Interviewer: What is the target?

Designer: A four-helix bundle protein from Labilithrix luteola, possibly one domain of the full protein.

Interviewer: And the site?

Designer: It spans part of the first helix and, further along the chain, a loop with the helix ends on either side. All complexes here are computer models, so every binding outcome is a prediction, not a measurement.

Interviewer: The target sequence is: MLIKELAPIAEAIGRHDADLARQLRRAMSSVPLNVSEGAAQRGARRNSHYSIALGSAREALSALRTAAAWGYVPEPSADIIDRFDKVTATLYVIAQR

The starting antibody Fv is: VH: EVQLQQSGPELVKPGASVKMSCKASGYTSPKDQINWVKQSHGKSLEWIGRILLRNLKTFYNQKFKGKATLTVDKSSRTAHMELRSLTSADSALYFCVRNGYSSRNTLEYWGQGTTVTVSS VL: DILLTQSPAILSVSPGERVSFSCRASQSVINYLHWYQQRTNGSPRLVIKYVSKLASGIPSRFSGSGSGTDFTLSINSVESEDIADYYCQQNLGTPYTFGGGTKLEIK

H: and L: mark the binder's heavy and light chains, each numbered sequentially. What does H:p.Phe59Ile in CDR-H2 do?

Designer: The starting design, our first reference, has no reliable pose, so H:Phe59 has no assignable contacts. Predicted binding is weaker. The placement stays uncertain, leaving no structural explanation.

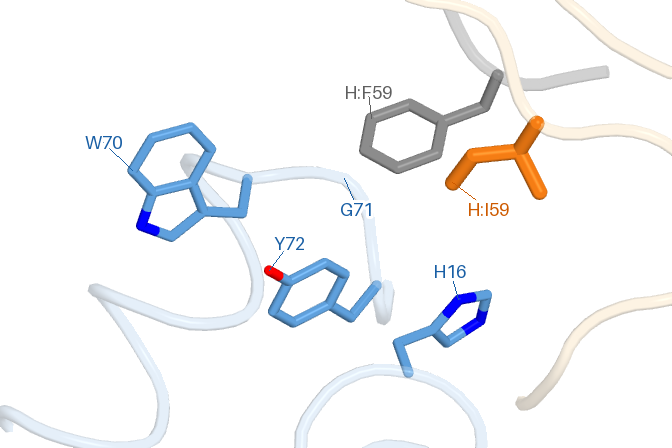
H:p.Phe59Ile near target His16, Trp70, Gly71 and Tyr72, with the old side chain gray, the new one orange and target residues blue. Dashes in these pictures mark polar contacts in a single prediction; the discussion ignores those that don't recur across predictions.

Interviewer: What about L:p.Asn91Gln with L:p.Leu92Phe, in CDR-L3?

Designer: Neither original residue has a known partner. The variant scores below the reference and still docks uncertainly. One side chain lengthens and the other turns aromatic, but their effects can't be separated.

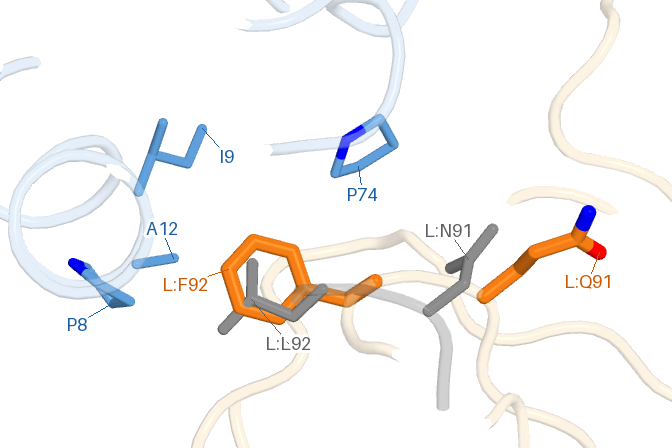
L:p.Asn91Gln and L:p.Leu92Phe with target Pro8, Ile9, Ala12 and Pro74.

Interviewer: And L:p.Val51Ala in CDR-L2?

Designer: The valine's contacts are likewise unknown. Predicted binding is improved, and this becomes the reference. The alanine makes no lasting contact with the target, so the benefit may be indirect, perhaps in how the loop sits.

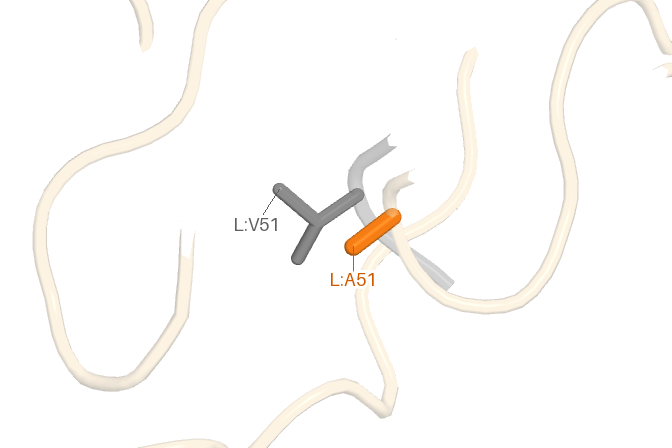
L:p.Val51Ala, with no target residue close enough to draw.

Interviewer: How do H:p.Tyr101Gln and H:p.Leu107Lys fare together in CDR-H3?

Designer: Neither old residue touches the target consistently. The pair comes out ahead in the prediction, and both are carried forward. H:Gln101 grazes target Ala68 and Glu75, while H:Lys107 has no stable partner. H:Ser103 now hydrogen-bonds to the target's Pro76 backbone and packs against its Ser77, while H:Arg104 and H:Asn105 lose their packing on target Glu75 and Pro74, respectively. The loop seems to resettle, though neither mutation can take sole credit.

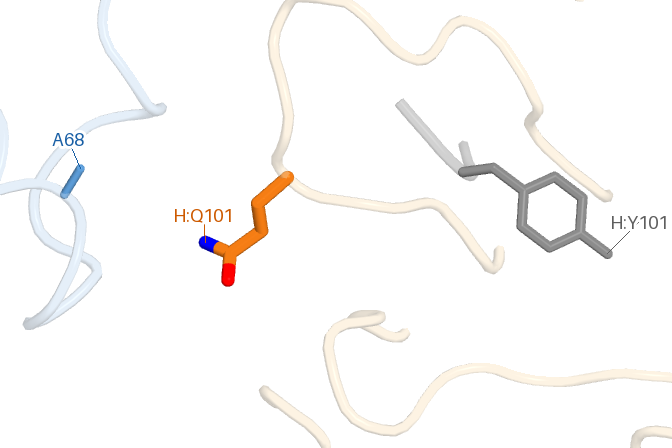
H:p.Tyr101Gln near target Ala68, with the old binder laid onto the new pose.

Interviewer: What happens with L:p.Leu92Trp?

Designer: In the reference, this leucine rests against Pro8 and Ile9 on the target's first helix. Predicted binding is far weaker, and the model no longer places the binder confidently. Leucine probably fits this hydrophobic patch in a way the broad, rigid indole can't.

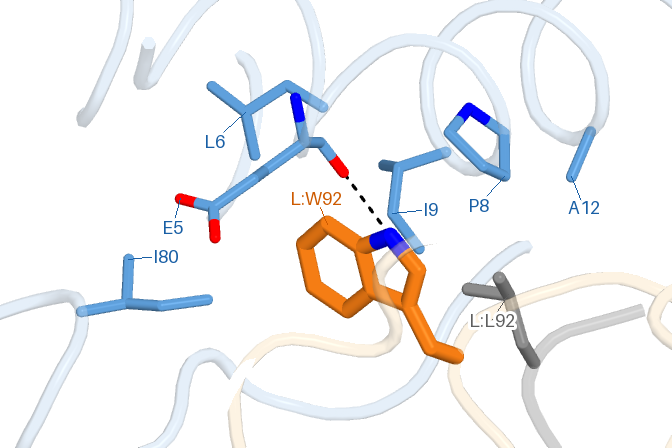
L:p.Leu92Trp with target Glu5, Pro8, Ile9, Ala12 and Ile80.

Interviewer: And H:p.Leu52Ser with H:p.Phe59Leu, in CDR-H2?

Designer: H:Leu52 brushes target Gly71, and H:Phe59 lies against target His16 and Gly71. The predicted effect is negative. The serine has no persistent contact, and the new leucine only skims the ring's former partners. Lost nonpolar packing is a plausible cause, though either mutation could be responsible.

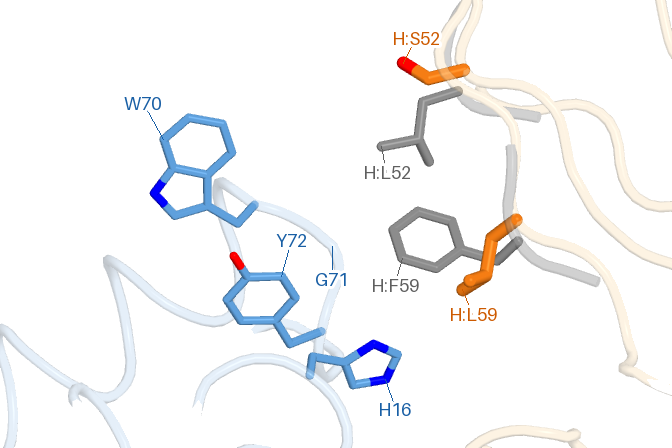
H:p.Leu52Ser and H:p.Phe59Leu with target His16, Trp70, Gly71 and Tyr72.

Interviewer: What about H:p.Asn99Glu plus H:p.Ser102Arg in CDR-H3?

Designer: The asparagine has no regular partner, and the serine just reaches target Glu75. Predicted binding is essentially unchanged, so the reference stays. Neither new charge engages the target. H:Ser103 also loses its hydrogen bond and packing, which suggests those contacts are dispensable.

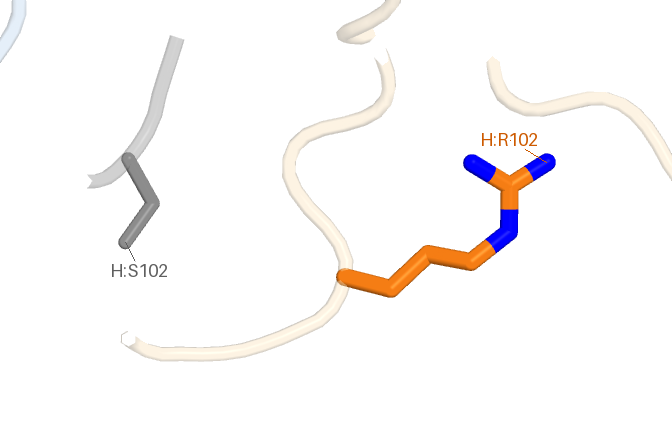
H:p.Ser102Arg, with the old binder laid onto the new pose and no target residue close enough to draw.

Interviewer: And H:p.Thr106Leu, in the same loop?

Designer: The threonine makes no sustained target contact. The variant scores about level with the reference. The leucine finds no partner either. Elsewhere, target Asp79 gains a hydrogen bond from L:Asn31 and a salt bridge with L:Lys53, so extra polar contacts needn't bring a predicted gain.

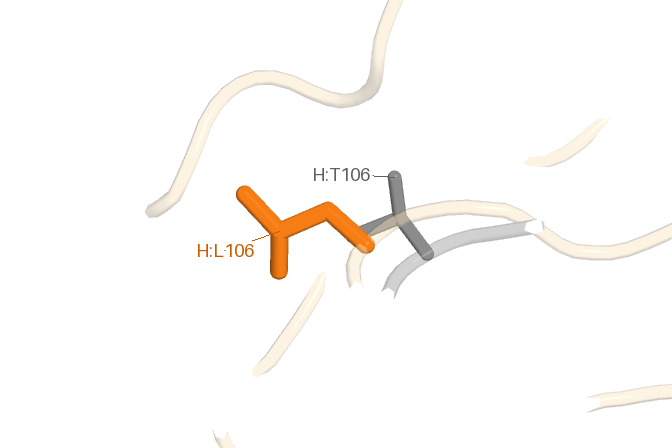
H:p.Thr106Leu, with no target residue near enough to show.

Interviewer: What does H:p.Ser103Gln do?

Designer: That serine bonds to the target's Pro76 backbone and packs against its Ser77. The predicted effect is roughly neutral. Glutamine bonds to the target's Glu75 backbone instead and packs against Pro76 and Ser77. Meanwhile L:Tyr32 loses its packing on target Ile80, and L:Tyr50 on target Ser77. Gains and losses may cancel.

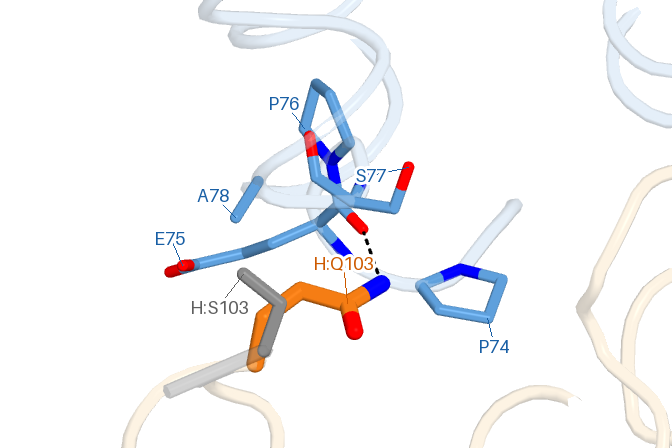
H:p.Ser103Gln beside target Glu75, Pro76 and Ser77.

Interviewer: And H:p.Gln101Glu?

Designer: The glutamine lightly touches target Ala68 and Glu75. Predicted binding hardly moves. Glutamate keeps those marginal contacts, while H:Arg54 gains a hydrogen bond to the target's Ala68 backbone and packing on its Ala69. The position is probably too peripheral for the charge to matter much.

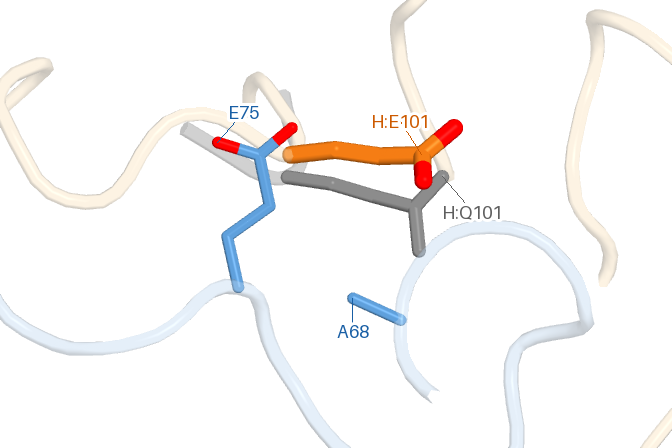
H:p.Gln101Glu with target Ala68 and Glu75.

Interviewer: How about H:p.Ser103Met together with L:p.Leu92Lys?

Designer: The serine contacts target Pro76 and Ser77, and the leucine covers target Pro8 and Ile9. This variant comes out far behind in the prediction, with no dependable pose. I suspect the lysine, which brings charge to a hydrophobic patch, but methionine also gives up the serine's hydroxyl, and neither is tested alone.

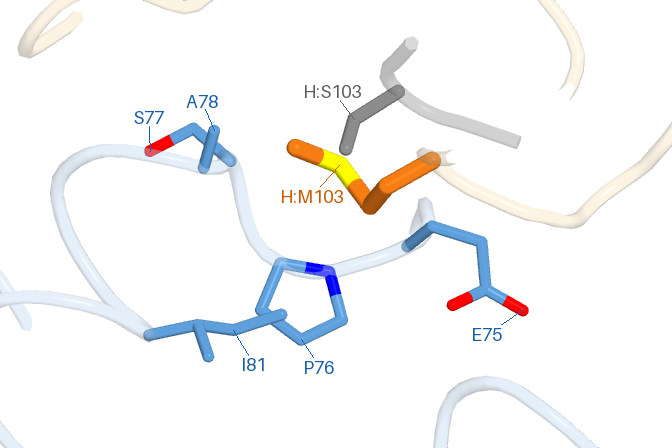
H:p.Ser103Met with target Glu75, Pro76, Ser77, Ala78 and Ile81.

Interviewer: What about L:p.Gln27Leu in CDR-L1?

Designer: The glutamine skims target Glu11 and Arg15. Predicted binding is about the same. Leucine makes no consistent contact, so those glancing touches probably contribute little.

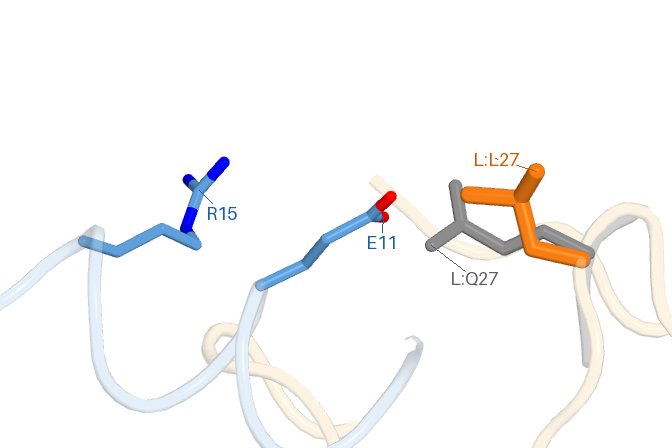
L:p.Gln27Leu near target Glu11 and Arg15.

Interviewer: And L:p.Tyr50Phe in CDR-L2?

Designer: The tyrosine packs against target Ser77. The variant comes out about even in the prediction and isn't kept. Phenylalanine preserves that packing, and L:Tyr32 now leans on the same serine. The hydroxyl appears unnecessary.

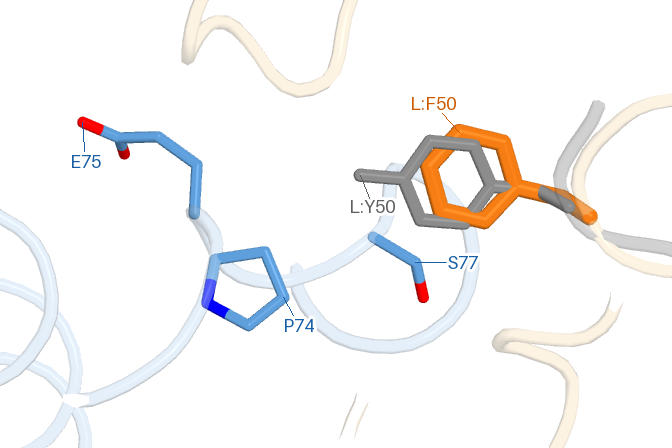
L:p.Tyr50Phe with target Pro74, Glu75 and Ser77.

Interviewer: What happens with L:p.Leu92His?

Designer: This again replaces the leucine on target Pro8 and Ile9. Predicted binding is sharply reduced, and the pose becomes unreliable. Histidine is much smaller than tryptophan, so bulk alone seems an incomplete explanation. A flat, polar ring probably suits the patch poorly too.

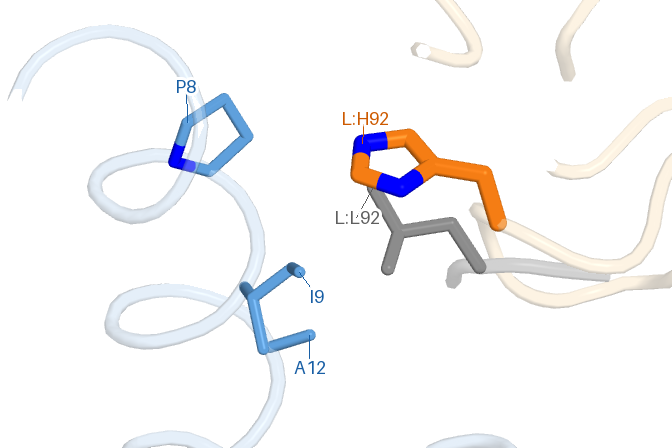
L:p.Leu92His beside target Pro8, Ile9 and Ala12.

Interviewer: And L:p.Tyr32Arg in CDR-L1?

Designer: The tyrosine packs against target Ile9, Pro74 and Ile80 and hydrogen-bonds to the target's Ser77 backbone. The variant scores far below the reference and has no trustworthy placement. Arginine can donate hydrogen bonds, but its flexible, charged side chain is likely a poor substitute for a ring among those nonpolar residues.

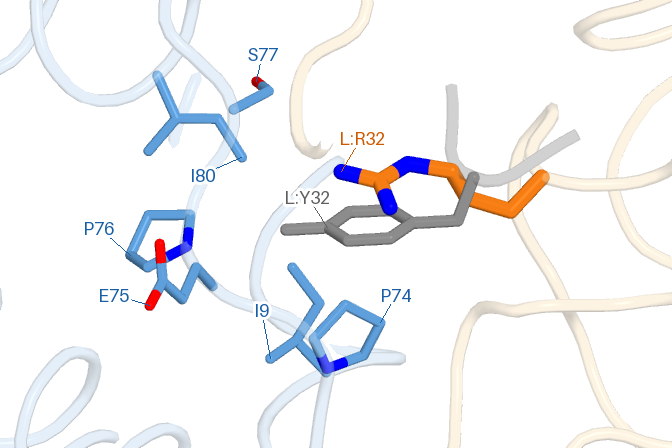
L:p.Tyr32Arg with target Ile9, Pro74, Ser77 and Ile80.

Interviewer: What does L:p.Leu92Tyr do?

Designer: The reference leucine still sits on target Pro8 and Ile9. The predicted effect is strongly negative, and confidence in the pose is lost. Together with the other substitutions here, that suggests the patch prefers a compact aliphatic side chain to a ring.

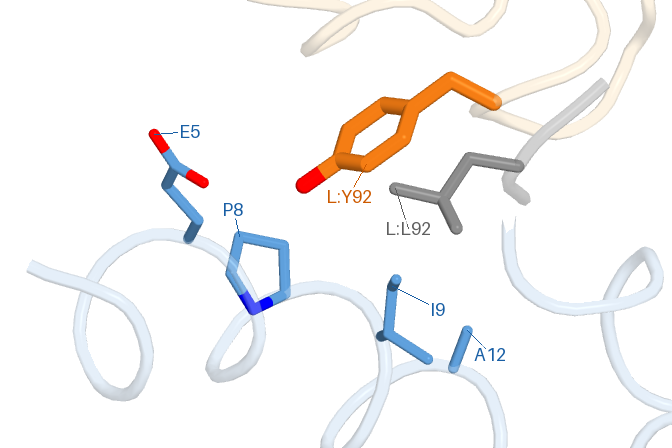
L:p.Leu92Tyr with target Glu5, Pro8, Ile9 and Ala12.

Interviewer: How does L:p.Asn31Asp fare in CDR-L1?

Designer: The asparagine makes only faint contact with target Ser77 and Asp79. Predicted binding is stronger, making this the new reference. Aspartate hydrogen-bonds to target Ser77, while L:Ile30 gains packing on target Ile80, and L:Tyr32 on target Ser77. The carboxylate is a good acceptor, and the closer fit apparently outweighs its proximity to the like-charged target Asp79.

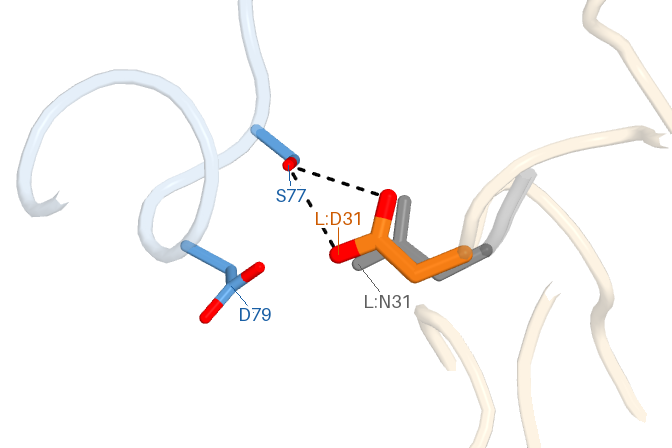
L:p.Asn31Asp with target Ser77 and Asp79.

Interviewer: And H:p.Phe59Asp?

Designer: The phenylalanine now lies against target His16, Gly71 and Tyr72. Predicted binding is reduced. Aspartate only grazes target His16, and L:Thr94 loses its backbone hydrogen bond to target Arg15. Since the isoleucine and leucine variants also fall behind, this surface probably favors a broad aromatic face over hydrophobicity alone.

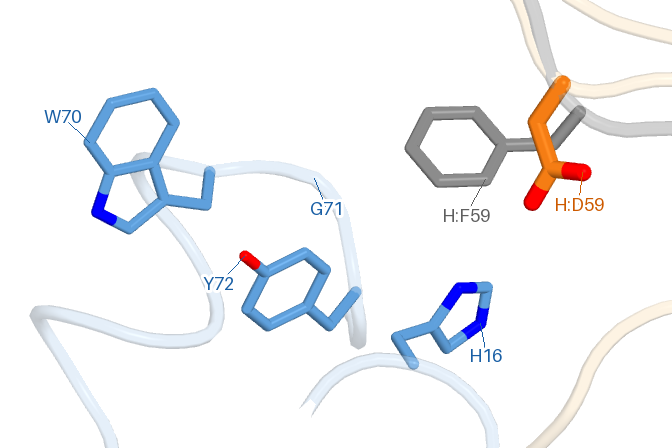
H:p.Phe59Asp with target His16, Trp70, Gly71 and Tyr72.

Interviewer: Which design is best overall?

Designer: The one carrying L:p.Val51Ala, H:p.Tyr101Gln, H:p.Leu107Lys and L:p.Asn31Asp. Its predicted binding is far stronger than the start's, although the modeled interface is only moderately confident.

Its sequence is: VH: EVQLQQSGPELVKPGASVKMSCKASGYTSPKDQINWVKQSHGKSLEWIGRILLRNLKTFYNQKFKGKATLTVDKSSRTAHMELRSLTSADSALYFCVRNGQSSRNTKEYWGQGTTVTVSS VL: DILLTQSPAILSVSPGERVSFSCRASQSVIDYLHWYQQRTNGSPRLVIKYASKLASGIPSRFSGSGSGTDFTLSINSVESEDIADYYCQQNLGTPYTFGGGTKLEIK

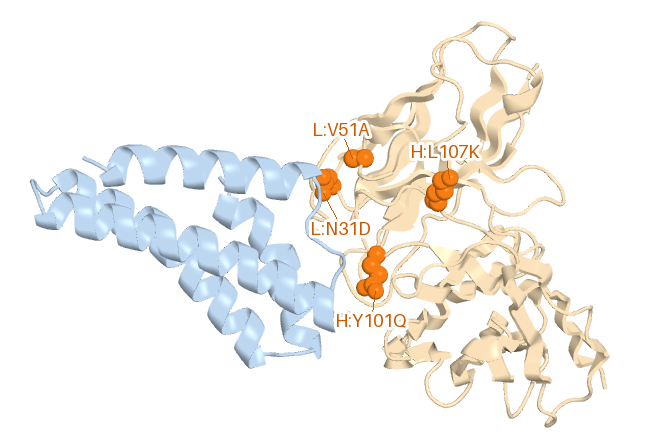
The whole final complex, with the target pale blue, the binder pale orange and side chains that differ from the start as orange spheres.

Interviewer: So what does this target want from a binder?

Designer: The predictions favor nonpolar cover for target Pro8, Ile9, Pro74 and Ile80, shared among L:Leu92, L:Ile30 and L:Tyr32. That means a compact aliphatic residue at L:92 and a ring at L:32, where tyrosine also bonds to the backbone of target Glu75 and Ser77. They favor an acceptor at L:31 for target Ser77, and an aromatic face at H:59 against target His16, Gly71 and Tyr72.

In the model, H:Arg50 and H:Arg54 add hydrogen bonds to the target's Gly71 and Ala69 backbone, respectively, and the L:Thr94 backbone bonds to target Arg15, though none of these positions is varied. Alanine at L:51 and the H:Gln101 and H:Lys107 pair seem to help indirectly. L:50 accepts either ring tried, and H:103 either serine or glutamine.

The predictions argue against rings, and probably charge, at L:92, against arginine at L:32, and against trading the ring at H:59 for a smaller side chain.